Scientist: The target is molybdenum cofactor biosynthesis protein B from Bacillus cereus: MSVTEHKKQAPKEVRCKIVTISDTRTEETDKSGQLLHELLKEAGHKVTSYEIVKDDKESIQQAVLAGYHKEDVDVVLTNGGTGITKRDVTIEAVSALLDKEIVGFGELFRMISYLEDIGSSAMLSRAIGGTIGRKVVFSMPGSSGAVRLAMNKLILPELGHITFELHRQ

The starting design is a 75-residue minibinder: NEDDKMTEKELRAELKGIMERAQAIYKRFRERYEKEKAENSKDADFDKLQAEIFEGWLARLQEIMDERLKKRFGH

In silico complex, binder last:
Amino acid sequence: MSVTEHKKQAPKEVRCKIVTISDTRTEETDKSGQLLHELLKEAGHKVTSYEIVKDDKESIQQAVLAGYHKEDVDVVLTNGGTGITKRDVTIEAVSALLDKEIVGFGELFRMISYLEDIGSSAMLSRAIGGTIGRKVVFSMPGSSGAVRLAMNKLILPELGHITFELHRQ
Amino acid sequence: NEDDKMTEKELRAELKGIMERAQAIYKRFRERYEKEKAENSKDADFDKLQAEIFEGWLARLQEIMDERLKKRFGH
Repeated sequence: MSVTEHKKQAPKEVRCKIVTISDTRTEETDKSGQLLHELLKEAGHKVTSYEIVKDDKESIQQAVLAGYHKEDVDVVLTNGGTGITKRDVTIEAVSALLDKEIVGFGELFRMISYLEDIGSSAMLSRAIGGTIGRKVVFSMPGSSGAVRLAMNKLILPELGHITFELHRQ
Repeated sequence: NEDDKMTEKELRAELKGIMERAQAIYKRFRERYEKEKAENSKDADFDKLQAEIFEGWLARLQEIMDERLKKRFGH
């Protein structure tokens, strides 16, 4: 069955958890998290859970696993903590939880970031995608530009297809 | 700034290099999927999904490159 046929069979409301990773943001100041909410709703999806956690490996892992364990969450989307500084631990924290990586997400994010010139050094922008059981996790940088790029160019066009296929397996 | 310095030929060469790198990643998934399918491996379903996702991503990368050329050089 082709990718097009799968997308036509699964115009599905996907239920998402948003995790913002920041030492400093509150719900009121979390512009990238607010943008994730808006983009998901515009695409016909539902946000069933949202939290802000510190730039801390254990906190990030607990938030992701809480989403994995919720029956009303199909996807966990994280933003923030993906640079290369000591405090940027999201990629390492999330990678350790994945059953399987969707290889190429980070590479394509950087390629498109470079081509779209979305803010700064594209080679410092890390991102990862993968599965935990029948659920998918995507982690992206915490700027509004990075969120818009990752969601519109990579995640949203494939999200229904991914969740349909993971539930079918 | 880089647009003012780069010729159309130079930009097309850079875009070709980026697309070739993306296609090389796809080829590895495709080869692995075909091998797993031939062996009836349980991993074939995930590798098929990954290849399908990446095909969509390649199409979008090509669209972005076409738009960049059009924006800079009117093509």

How does it sit on the target?

Colleague: All structures and binding changes here are computed predictions, not measurements. The binder's first helix lays Ile18, Arg21 and Ala22 against target Met111. Along its second helix, Ile53 meets target Ile102, Glu158 and Ile162, while Trp57 settles among target Ile102, Phe105, Leu108, Leu154 and Glu158. Binder Gln50 hydrogen-bonds to the backbone of target Val103.

Scientist: What does Ile25→Lys/Gln50→Tyr do to the binder?

Colleague: Predicted binding is weaker than for the start. Lys25 adds a salt bridge to target Glu107, and Tyr50 keeps the backbone hydrogen bond to target Val103. However, binder Ile18 loses its packing against target Met111 and Tyr114, which may outweigh the gain.

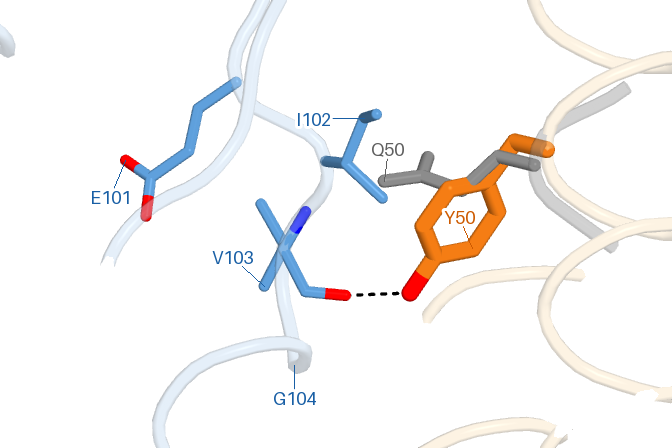
Gln50→Tyr beside target Ile102 and Val103, with the old side chain gray, the new one orange and target residues blue. Here and below, any dashes link polar atoms that lie close in one sampled model; a bond that most other predictions lack is treated as absent in the text.

Scientist: And Gln50→Leu/Ile53→Tyr/Met65→Trp?

Colleague: That scores far below the start. No reliable pose emerges, so the new contacts are unknown. Leucine cannot make glutamine's side-chain hydrogen bond, and the larger rings may fit poorly where Ile53 met target Ile162 and Met65 met target Leu115.

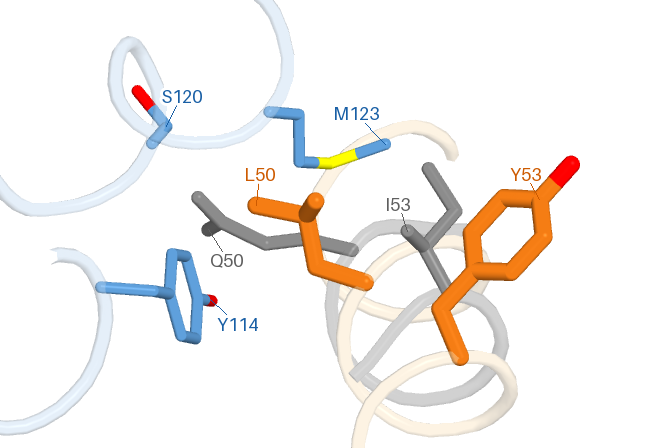
Gln50→Leu/Ile53→Tyr, with the old binder laid onto the new pose and target Tyr114, Ser120 and Met123 drawn.

Scientist: What about Trp57→Val alone?

Colleague: It is predicted to be very harmful. Valine still reaches target Leu108 and Leu154, but loses Ile102, Phe105, Glu158 and the hydrogen bond to the Leu154 backbone. The indole apparently matters because it both fills a largely hydrophobic hollow and offers a hydrogen-bond donor.

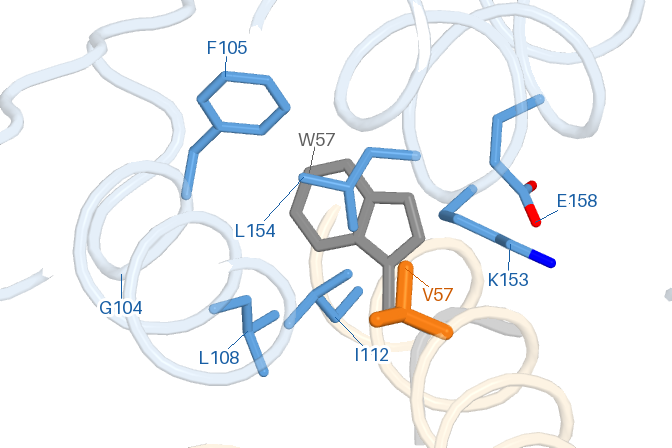
Trp57→Val among target Phe105, Leu108, Leu154 and Glu158.

Scientist: How does Gly56→Tyr/Arg60→Asp/Ile64→Trp fare?

Colleague: Predicted binding is much weaker. Tyr56 gains packing against target Val3, Pro157 and Glu158, and Trp64 adds target Glu116, but Asp60 nearly loses target Lys153. An acid near target Glu158 or the added bulk could be responsible; this trial cannot separate them.

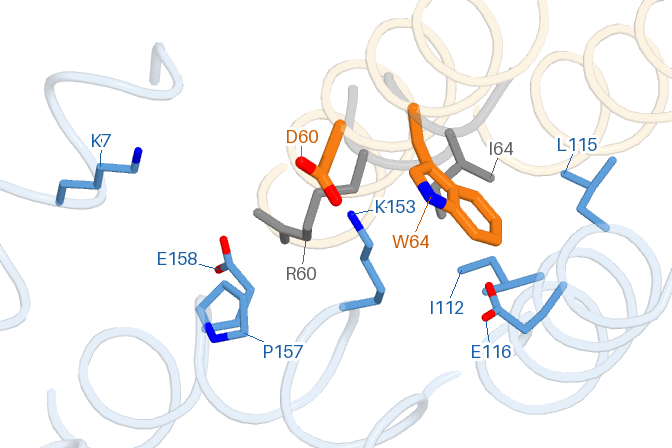
Arg60→Asp/Ile64→Trp near target Ile112, Glu116, Lys153 and Glu158.

Scientist: What happens with Ile53→Lys?

Colleague: It is computed to be strongly unfavorable. Lysine forms a salt bridge with target Glu158 and a hydrogen bond with target His161, but gives up target Ile102, as does binder Phe46. The polar contacts probably cannot repay the cost of putting a charge into a hydrophobic site.

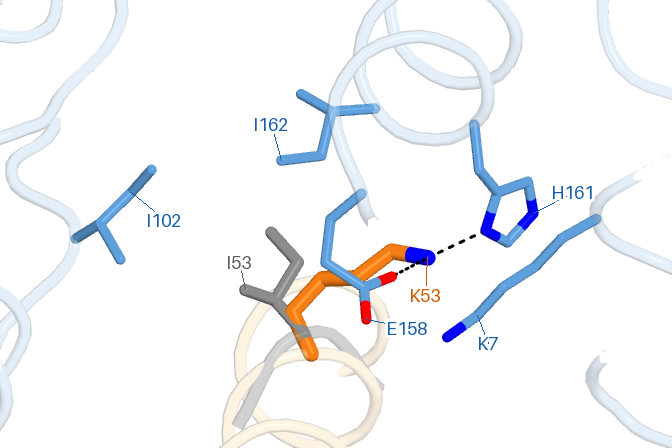
Ile53→Lys with target Ile102, Glu158, His161 and Ile162.

Scientist: And Lys48→Ile/Arg60→Tyr?

Colleague: The pair scores far below the start. Binder position 48 has no lasting target contact either way. Tyr60 leaves target Lys153 for Pro157 and a hydrogen bond to Lys7, while binder Leu49 and Glu52 stop packing against target His161. The ring may unsettle the helix's fit, though position 48 could act indirectly.

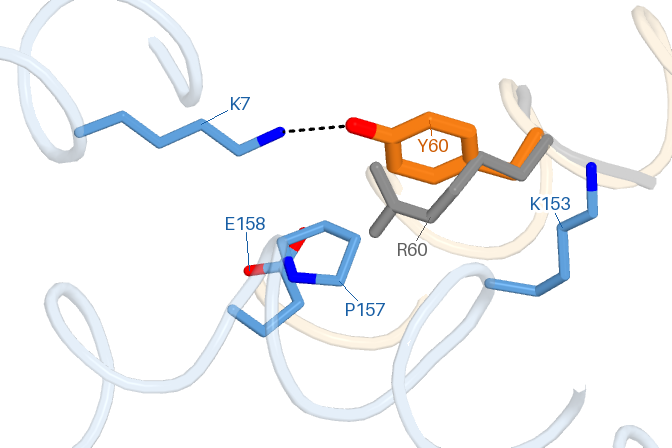
Arg60→Tyr among target Lys7, Lys153 and Pro157.

Scientist: What of Gln50→Ile/Glu52→Phe?

Colleague: It is predicted to be harmful. Ile50 still touches target Ile102 but cannot hydrogen-bond to the Val103 backbone. Phe52 trades the hydrogen bond to target His161 for packing against target Met1 and His6. Extra hydrophobic surface seems a poor substitute for those bonds.

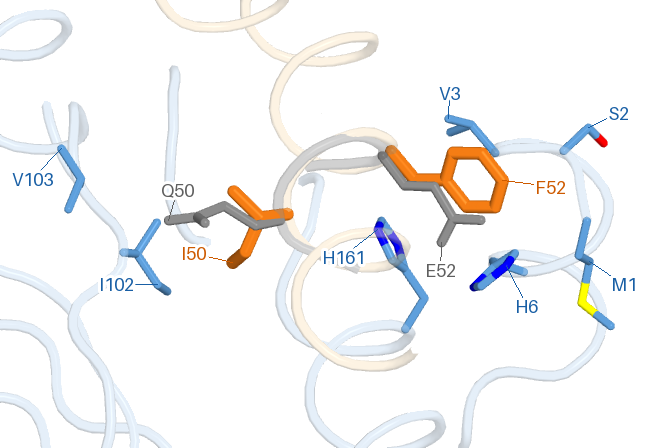
Gln50→Ile/Glu52→Phe with target Met1, His6, Ile102, Val103 and His161.

Scientist: How about Arg60→Lys?

Colleague: Predicted binding is essentially unchanged, so the start remains the running best. Lysine rests against target Lys153 as arginine does, consistent with one long, positive side chain standing in for another.

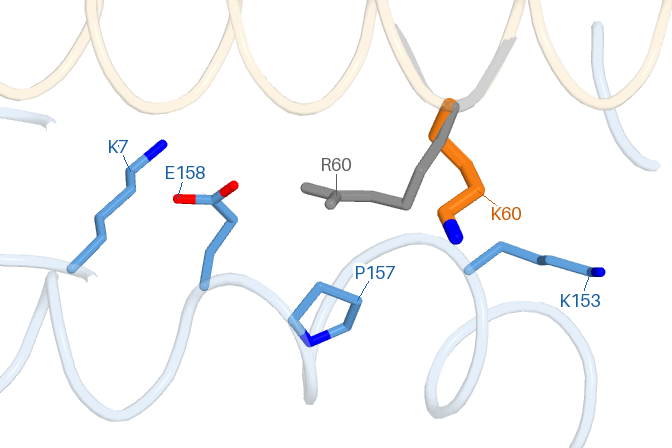
Arg60→Lys beside target Lys153 and Glu158.

Scientist: And Gly56→Lys?

Colleague: It is predicted to be harmless, with no gain to carry forward. Glycine only grazes target Glu158, whereas lysine packs against it and forms a salt bridge. Binder Ile53 meanwhile loses target Ile102, which may offset any benefit.

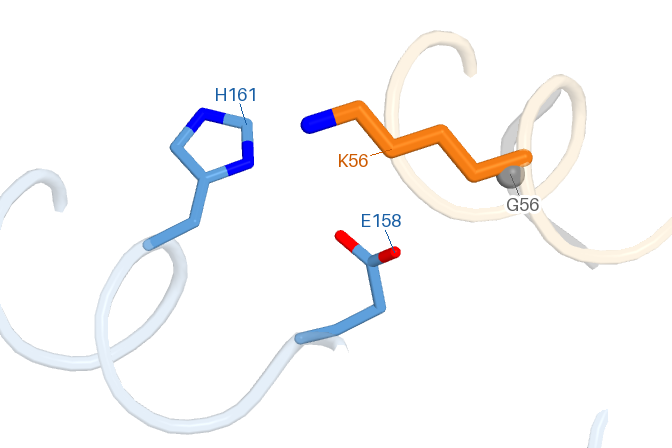
Gly56→Lys near target Glu158 and His161.

Scientist: What does Gln50→Asn do?

Colleague: It scores slightly above the start and becomes the running best. Asparagine keeps the contact with target Ile102 and the hydrogen bond to the Val103 backbone, and now packs against Val103 too. Binder Phe46 also gains target Glu101 and Thr131. The shorter amide may let this stretch sit closer.

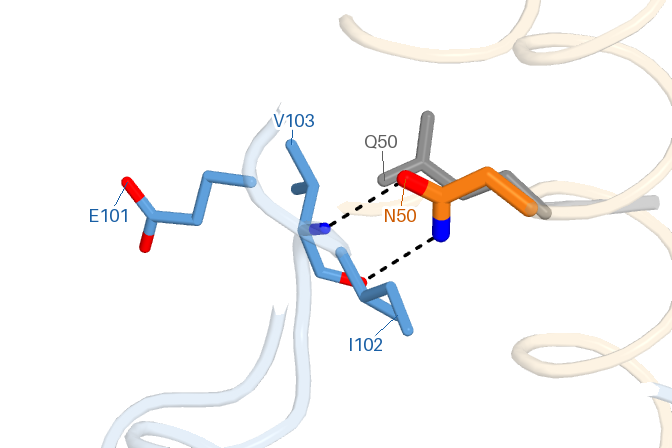
Gln50→Asn beside target Glu101, Ile102 and Val103.

Scientist: From there, what about Asn50→Thr/Phe54→Met?

Colleague: Predicted binding is weaker, so Asn50 stays. Thr50 retains only target Ile102, losing the backbone hydrogen bond. Met54 keeps target Leu108 but drops Val103 and Gly104. Together they appear to loosen the hold on that target loop.

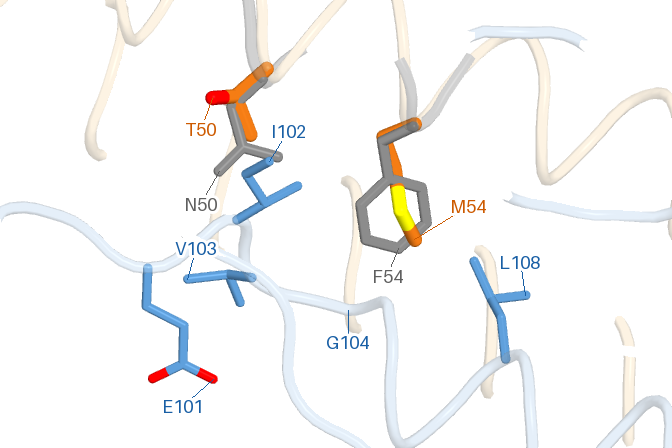
Asn50→Thr/Phe54→Met with target Ile102, Val103, Gly104 and Leu108.

Scientist: And Phe29→Ile/Arg60→Thr?

Colleague: The pair is predicted to be helpful, and both edits join Asn50 in the running best. Ile29 touches target Val103 as phenylalanine does. Thr60 stays against target Lys153, without the hydrogen bond arginine makes to its backbone in the preceding design. These contacts do not explain the gain.

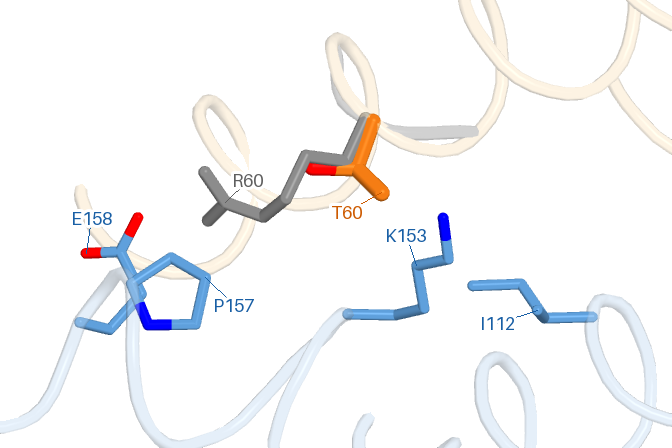
Arg60→Thr near target Ile112, Lys153 and Glu158.

Scientist: How does Ile53→Met/Phe54→Trp compare?

Colleague: It scores level with the running best and is not kept. Methionine preserves isoleucine's contacts with target Ile102, Glu158 and Ile162. Trp54 gains a hydrogen bond to the target Val103 backbone while binder Asn50 loses its own, which looks like an even exchange.

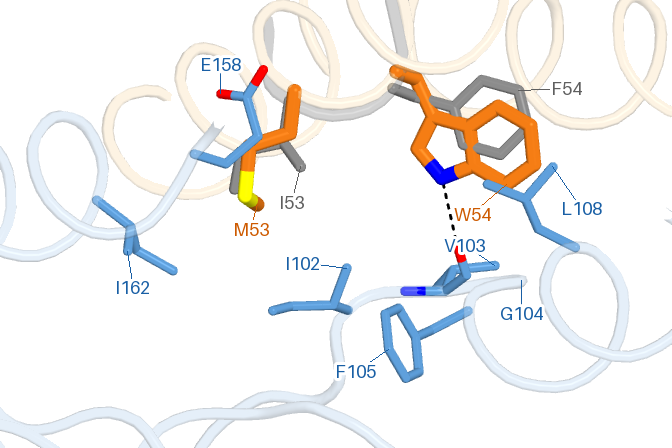
Ile53→Met/Phe54→Trp among target Ile102, Val103, Leu108 and Ile162.

Scientist: What about Arg32→Trp/Ile64→Leu?

Colleague: It is computed to be neutral, so the running best stands. Trp32 leans on target Val103, which arginine hardly reaches. Leu64 keeps target Ile112 and Lys153 but loses Leu115. The effects may cancel, or both may be small.

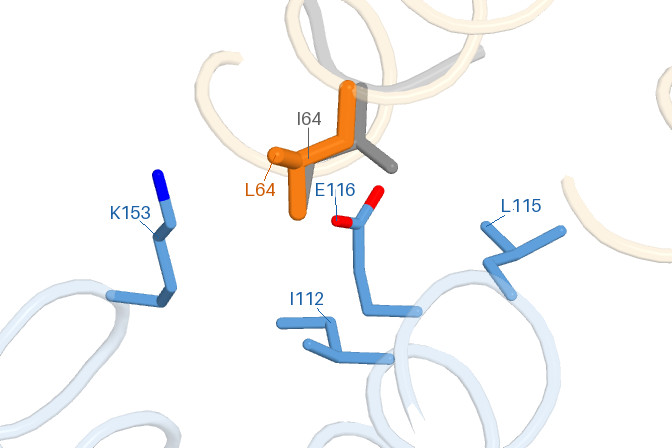
Ile64→Leu with target Ile112, Leu115 and Lys153.

Scientist: And Ile18→Arg/Ala22→Leu?

Colleague: Predicted binding is slightly weaker. Leu22 extends beyond target Met111 to Glu107 and Leu108, but Arg18 loses target Leu115, and binder Glu14 loses its hydrogen bond to target Tyr114. A charged side chain may suit this hydrophobic patch less well, though neither edit is isolated.

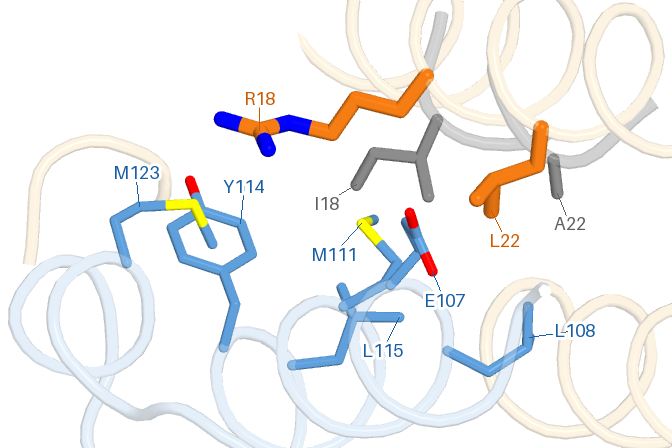
Ile18→Arg/Ala22→Leu against target Leu108, Met111, Tyr114 and Leu115.

Scientist: What happens with the reversal Ile29→Phe?

Colleague: It is computed to be slightly unfavorable, so Ile29 stays. Both side chains touch target Val103, leaving the reason unclear. The comparison does isolate a small benefit from Ile29, and suggests that Thr60 supplies part of their joint gain.

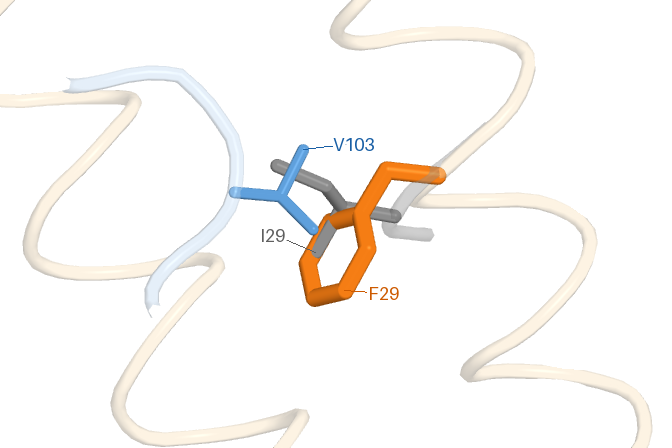
Ile29→Phe beside target Val103.

Scientist: How about Asp47→Tyr?

Colleague: Predicted binding hardly moves, and the running best is unchanged. Aspartate has no steady target partner and tyrosine only brushes target Lys100, probably too lightly to matter.

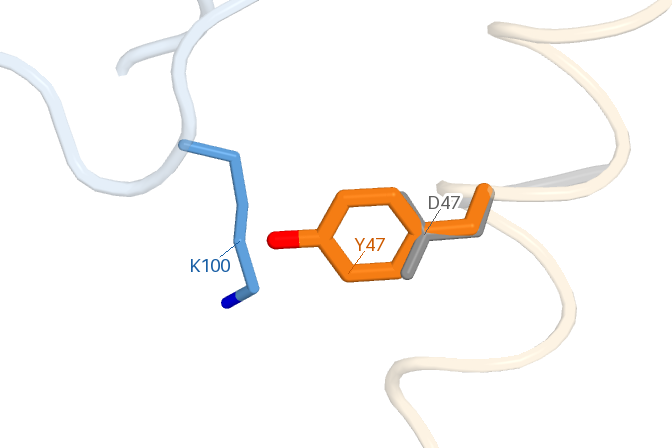
Asp47→Tyr near target Lys100.

Scientist: And Asp3→Leu/Asp47→Tyr/Phe54→Met?

Colleague: This scores above the running best, and all three edits are kept. Where Asp3 has no steady contact, Leu3 reaches from a binder loop onto target Tyr114 and Leu115. Tyr47 now lies against target Lys100, and Met54 keeps target Leu108 but loses Gly104. Binder Leu61 also gains target Leu108 and Met111. Covering hydrophobic surface with Leu3 is a plausible cause, since Tyr47 alone is neutral, but the credit belongs to the combination.

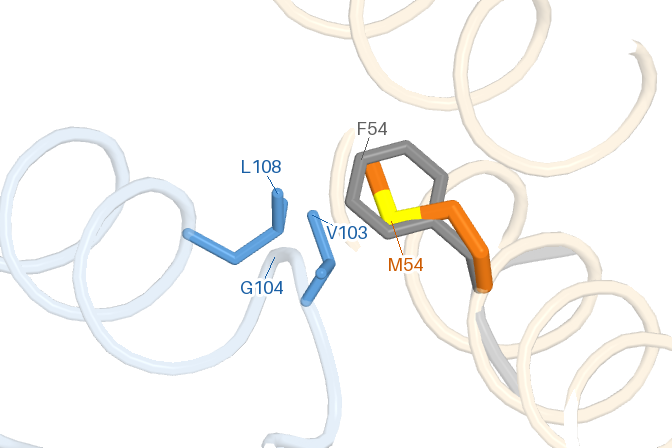
Phe54→Met with target Val103, Gly104 and Leu108.

Scientist: Which design is best overall?

Colleague: The one carrying Asp3→Leu/Phe29→Ile/Asp47→Tyr/Gln50→Asn/Phe54→Met/Arg60→Thr. It scores far above the start, with a confidently predicted interface. Its sequence is: NELDKMTEKELRAELKGIMERAQAIYKRIRERYEKEKAENSKDADFYKLNAEIMEGWLATLQEIMDERLKKRFGH

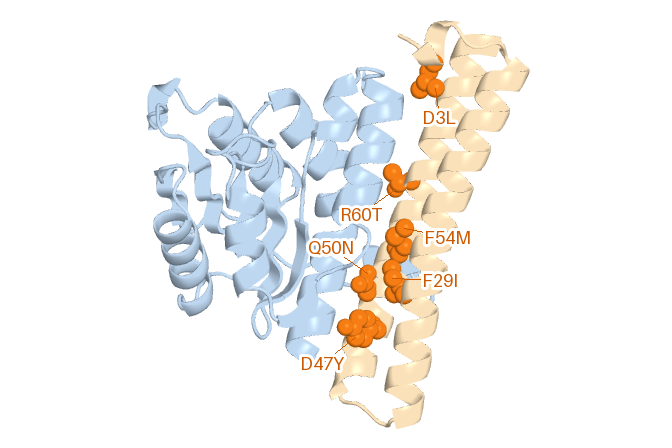
The whole final complex, with the target pale blue, the binder pale orange and side chains that differ from the start as orange spheres.

Scientist: So what does this target want from a binder?

Colleague: The predictions favor a hydrophobic center on the binder's second helix. That means tryptophan at 57, filling the hollow by target Phe105, Leu108 and Leu154, and a nonpolar chain such as isoleucine at 53, against target Ile102 and Ile162. Beside these, they favor a hydrogen bond to the target Val103 backbone, with asparagine at binder position 50 slightly ahead of glutamine.

Around that center, the best design covers target Met111, Tyr114 and Leu115 with aliphatic side chains, including binder Leu3, Ile18, Leu61 and Ile64. Isoleucine is slightly preferred at binder position 29, threonine suits 60, and 54 accepts phenylalanine, methionine or tryptophan in suitable combinations.

The predictions argue most clearly against shrinking binder Trp57 to valine or putting lysine at 53. Combinations with aspartate or tyrosine at 60, or without an amide at 50, also score lower. A new salt bridge is no guarantee of stronger predicted binding, especially when hydrophobic packing is lost along with it.